Student: The target is a bacterial carrier domain-containing protein, with this sequence: MSPNDLKLRDLLVEILLIDDEQYRDENGPDAIETWDSLAMVRIAMAVEEAFGYGMTPEEMVSLDSIGDIKAILRAHDTRFDG

The starting binder is a nanobody: QVQLQESGGGLVQAGGSLRLSCAASAAIPDDWPMGWYRQAPGKERAAAAAAIGGDYSDAADSVKGRFTISRDNAKNTVYLQMNSLKPEDTAVYYCAAILLGGRSQYYWGQGTQVTVSS

Numbering each chain sequentially, how do they sit together?

Tutor: All structures and outcomes here are computational predictions, not measurements. The binder's CDR3 covers a largely hydrophobic patch, with Ile98 against the target's Met40, Val41, Pro57, Met60 and Val61. Binder Leu100 makes a backbone hydrogen bond to target Ser37, and binder Tyr106 lies over Pro57, Glu58 and Val61. In the other binder loops, Pro33 meets the target's Ser37, Leu38 and Val41, while Tyr56 meets Leu38 and Arg42. The framework joins in through Tyr37, Arg45, Asp61 and Trp108. This design is our first parent, against which variants are compared.

Student: What does Ser104→Gly + Tyr106→Lys do?

Tutor: It ranks far worse, with no reliable pose. Binder Ser104 only grazes target Val61, whereas Tyr106 covers it along with Pro57. Lysine could in principle pair with target Glu58, but its charge may suit those nonpolar neighbors poorly, and glycine may loosen the loop.

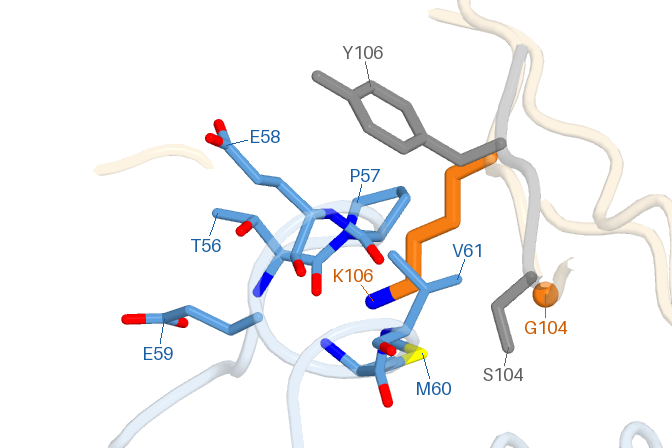
Ser104→Gly + Tyr106→Lys laid onto the parent's pose near target Pro57, Glu58 and Val61, with old side chains gray, new ones orange and target residues blue. The close-ups each come from a single predicted structure, whose polar contacts are dashed; only those that persist from model to model count as bonds in the text.

Student: And Ala50→Tyr + Tyr106→Lys?

Tutor: The modelled interface deteriorates sharply, and the binder's placement becomes uncertain. Its Ala50, in CDR2, has no steady target contact, so a tyrosine there may simply lack room. The lysine is again a suspect, though it isn't isolated.

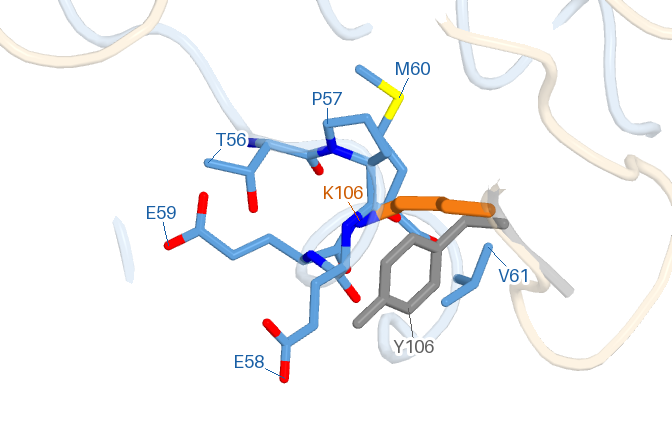
Tyr106→Lys overlaid on the parent's pose beside target Pro57, Glu58 and Val61.

Student: How about Asp58→Glu + Ala96→Gly + Tyr106→Arg?

Tutor: That comes out far behind in the prediction, without a trustworthy pose. In the parent, Asp58 and Ala96 only brush the target's Met45 and Pro57, respectively. The main contact at stake belongs to Tyr106, so a positive charge there is a plausible cause.

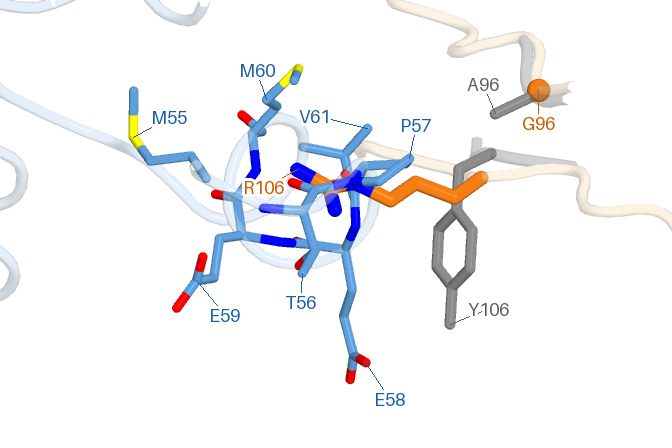
Ala96→Gly + Tyr106→Arg overlaid on the parent's pose near target Pro57, Glu58 and Val61.

Student: What happens with Pro33→Glu + Tyr106→Phe?

Tutor: It is computed to be strongly unfavorable, and no dependable pose emerges. Phenylalanine keeps the ring, which points suspicion toward CDR1. Glutamate there would put a charge where proline touches the target's hydrophobic Leu38 and Val41.

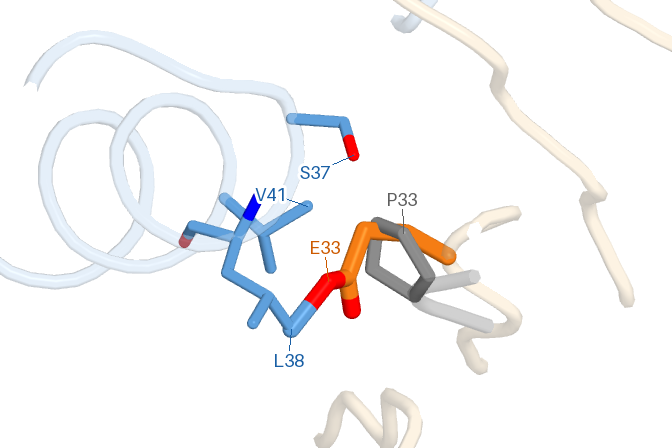
Pro33→Glu beside target Ser37, Leu38 and Val41.

Student: And Leu100→Ser + Tyr106→Lys?

Tutor: This variant is predicted to bind much more weakly, with its pose unresolved. Binder Leu100 rests against the target's Ser37, Met40 and Val61. Serine could keep the backbone hydrogen bond but offers little hydrophobic surface, so both replacements probably strip cover from around Val61.

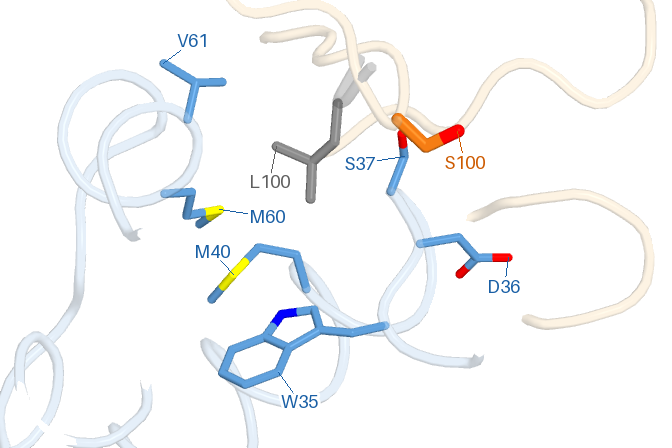
Leu100→Ser overlaid on the parent's pose near target Ser37, Met40 and Val61.

Student: What about Pro33→Val + Tyr56→Leu + Ser104→Leu?

Tutor: It ranks much worse and cannot be placed with confidence. All the new side chains are hydrophobic, so greasiness alone seems insufficient. The binder's Pro33 and Tyr56 both touch target Leu38, and reshaping them together may spoil that fit. Leucine also adds bulk at binder position 104, near target Val61.

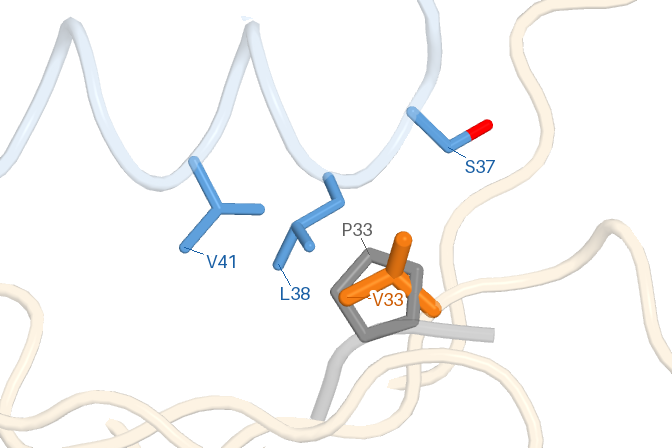
Pro33→Val next to target Ser37, Leu38 and Val41.

Student: How does Pro33→Gly + Tyr106→Asn fare?

Tutor: The prediction puts it far behind, with no settled pose. Glycine leaves no side chain to meet the target's Leu38 and Val41, while polar asparagine is probably a poor cover for Pro57 and Val61. Either could be responsible.

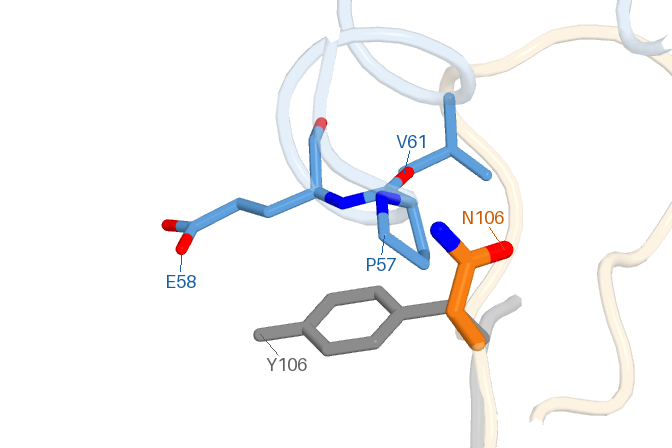
Tyr106→Asn overlaid on the parent's pose by target Pro57, Glu58 and Val61.

Student: And Leu100→Ile + Gln105→Ser + Tyr106→Val?

Tutor: It comes out about level in the prediction, so the parent stays. Binder Val106 reaches the same Pro57, Glu58 and Val61 as tyrosine, suggesting that a ring is not essential. Ile100 touches target Ser37 but loses the hydrogen bond and the contacts with Met40 and Val61. Ser105 gives up a faint touch on Val61. The contacts don't explain why these losses cost so little.

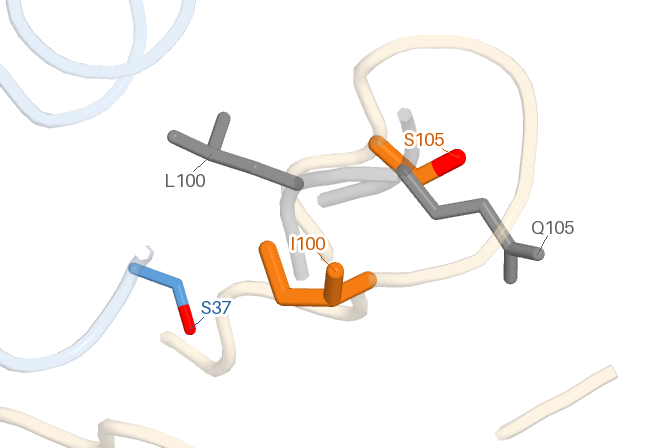
Leu100→Ile + Gln105→Ser with target Ser37, the parent laid onto the variant's pose.

Student: What does Tyr56→Trp + Ile98→Asp + Leu99→Trp give?

Tutor: The modelled interface deteriorates badly, leaving no credible pose. Binder Ile98 sits at the center of the hydrophobic patch, where burying aspartate should be costly. The tryptophans also add bulk, one near the target's Leu38 and Arg42, the other where Leu99 skims Ser37 and Val61.

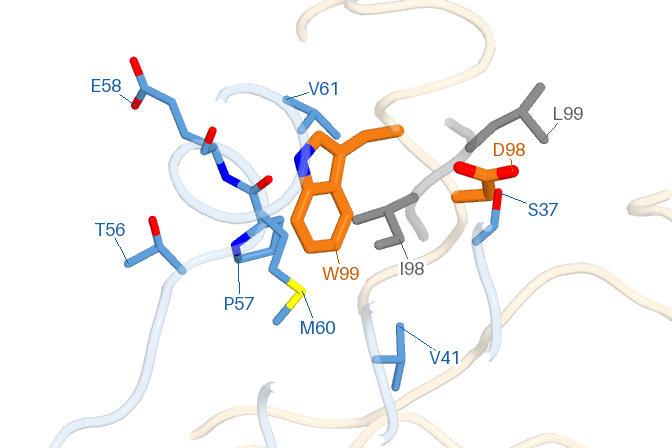
Ile98→Asp + Leu99→Trp overlaid on the parent's pose near target Ser37, Val41, Pro57, Met60 and Val61.

Student: And Ala51→Gln + Tyr56→Leu?

Tutor: This CDR2 pair is computed to be very unfavorable, and the pose is uncertain. Binder Ala51 lightly touches the target's Val41 and Met45, where a longer, polar glutamine may not fit. Leucine, unlike tyrosine, has no polar group to offer near target Arg42.

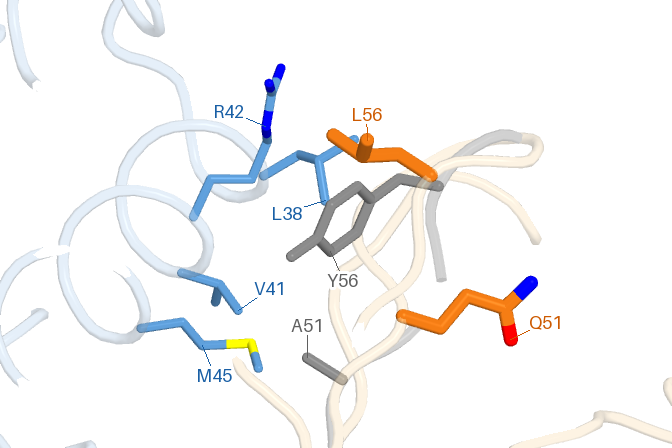
Ala51→Gln + Tyr56→Leu overlaid on the parent's pose by target Leu38, Val41, Arg42 and Met45.

Student: How about Ile98→Lys + Gln105→Asp?

Tutor: Predicted binding is far weaker, and no pose is convincing. Binder Gln105 is marginal to the interface, so the likelier problem is lysine's charge among the target methionines and valines that surround Ile98.

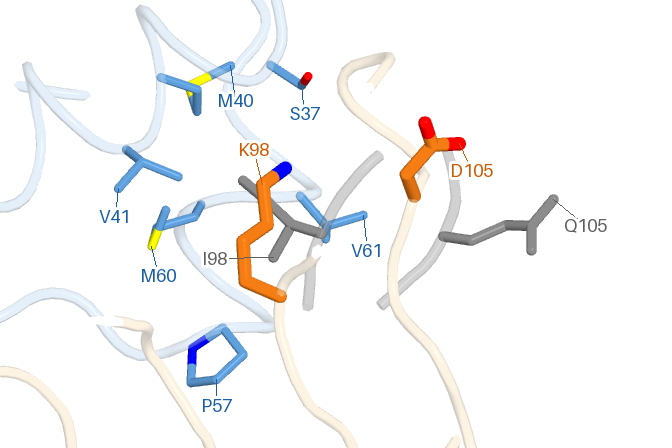
Ile98→Lys + Gln105→Asp with target Met40, Val41, Pro57, Met60 and Val61.

Student: And Ile98→Glu + Leu99→Met?

Tutor: It ranks far worse, again without a reliable placement. Methionine is a mild substitute for the binder's peripheral Leu99. Although each comes with other replacements, aspartate, lysine and glutamate at position 98 together suggest that this patch rejects charge of either sign.

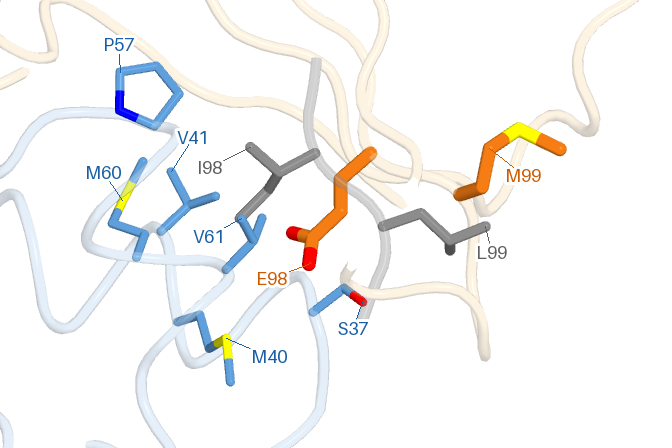
Ile98→Glu + Leu99→Met with target Met40, Val41, Pro57, Met60 and Val61.

Student: What happens with Ala96→Phe + Leu99→Gln?

Tutor: The modelled interface improves, and this becomes the parent. Where binder Ala96 hardly reaches target Pro57, phenylalanine lies against both Pro57 and Val41, plausibly filling spare hydrophobic space. Gln99 remains as peripheral as leucine. Framework Tyr37 also gains contact with the target's Met55 and Thr56, including a hydrogen bond to the Met55 backbone. The ring is the likelier contributor, though the pair isn't separated.

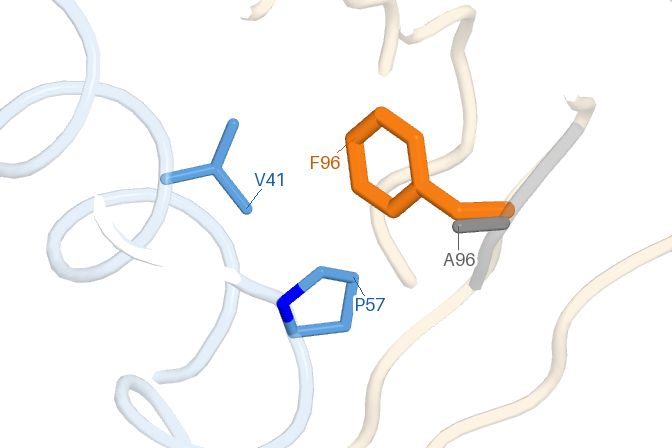
Ala96→Phe beside target Val41 and Pro57.

Student: What about Ile52→Gly + Tyr106→Val?

Tutor: It falls far behind the new parent in the prediction. Binder Val106 keeps the target's Pro57 and Val61 but loses Glu58. Gly52 just grazes target Leu38, where isoleucine has no steady contact. Framework Arg45 also loses its hydrogen bonds to target Tyr53 and the Gly54 backbone. The binder may have shifted, and valine's earlier showing evidently doesn't extend to every combination.

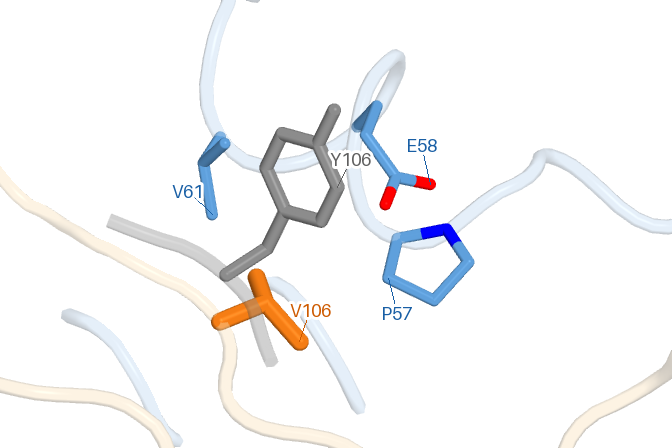
Tyr106→Val beside target Pro57, Glu58 and Val61.

Student: And Pro33→Ala + Tyr56→Arg + Gln99→Leu?

Tutor: This variant is predicted to bind more tightly and takes over as parent, still carrying Phe96. Binder Arg56 keeps contact with target Leu38 and trades Arg42 for a salt bridge to Asp36, an attractive explanation that isn't isolated. Ala33 touches only target Ser37, and the restored Leu99 stays at the edge. In the framework, Glu44 gains the target's Tyr53 and a hydrogen bond to the Gly54 backbone. Meanwhile Arg45 loses Tyr53 and a salt bridge to Glu59, and Tyr37 loses its packing against Met55.

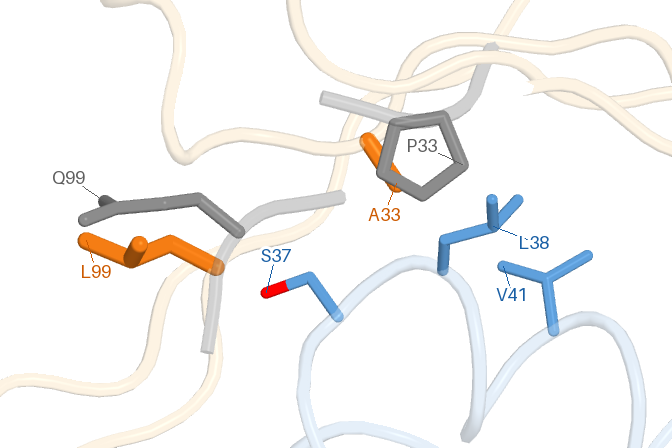
Pro33→Ala + Gln99→Leu near target Ser37, Leu38 and Val41.

Student: How does Ala51→Trp + Tyr106→Pro do?

Tutor: It is computed to be heavily unfavorable. Yet binder Trp51 reaches the target's Leu38, Val41 and Met45, where alanine only skims Leu38, and Pro106 keeps tyrosine's partners. Elsewhere, binder Glu44 loses Tyr53 and Gly54, and Arg56 comes near the like-charged target Arg42. Tryptophan may push the binder out of position, or proline may strain CDR3. Either way, fresh contacts, including a hydrogen bond from binder Trp108 to target Glu58, don't compensate.

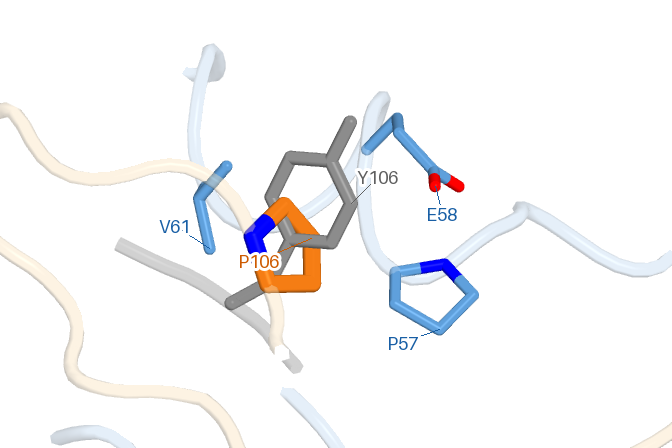
Tyr106→Pro beside target Pro57, Glu58 and Val61.

Student: And Ile52→Gly + Leu100→Ile?

Tutor: It ranks better and becomes the parent. Binder Ile100 keeps leucine's contacts with the target's Asp36, Ser37, Met40 and Val61, along with the backbone hydrogen bond, and extends to Pro29 and Trp35. Gly52 largely gives up the contact that isoleucine makes with target Leu38 in the preceding parent, but Ala33 picks it up. Binder Glu44 loses target Gly54, and Ala60 loses Met45. Both replacements appear earlier without a gain, so their value probably depends on the surrounding residues.

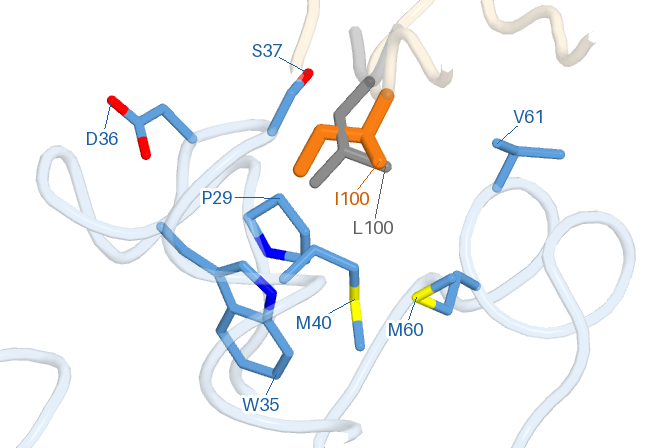
Leu100→Ile among target Pro29, Trp35, Asp36, Ser37, Met40 and Val61.

Student: Which design is best overall?

Tutor: That last variant, which ranks far better than the start and has a confidently predicted interface. It carries Pro33→Ala + Ile52→Gly + Tyr56→Arg + Ala96→Phe + Leu100→Ile, giving this sequence: QVQLQESGGGLVQAGGSLRLSCAASAAIPDDWAMGWYRQAPGKERAAAAAAGGGDRSDAADSVKGRFTISRDNAKNTVYLQMNSLKPEDTAVYYCFAILIGGRSQYYWGQGTQVTVSS

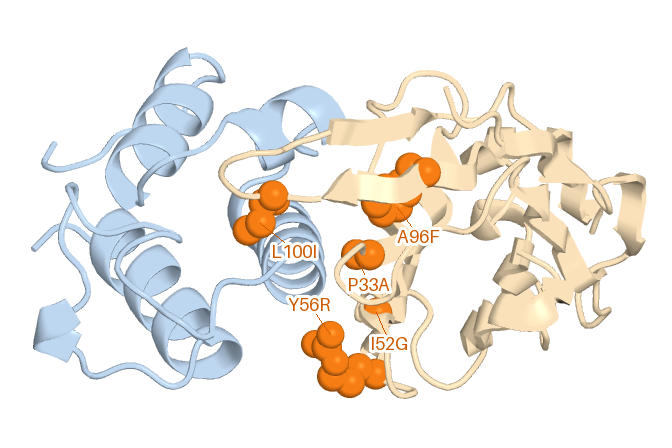
The whole final complex, with the target pale blue, the binder pale orange and side chains that differ from the start as orange spheres.

Student: So what does this target want from a binder?

Tutor: The predictions favor a hydrophobic CDR3 over the target's Met40, Val41, Pro57, Met60 and Val61. That means isoleucine at binder position 98, phenylalanine at 96, and leucine or isoleucine at 100 with its backbone bonded to Ser37. Tyrosine is the safest choice at 106.

Around that core, they favor small residues at binder positions 33, 51 and 52 (alanine, alanine and glycine in the best design) and complementary charges, with binder Arg56 meeting target Asp36 and binder Asp58 meeting target Arg42. Framework Tyr37 and Trp108 add aromatic cover over Pro57.

They disfavor variants with charge at binder positions 33, 98 or 106, bulk at 50 or 51, or small polar side chains at 100 or 106. Since every replacement comes with others, these preferences are inferences from combinations.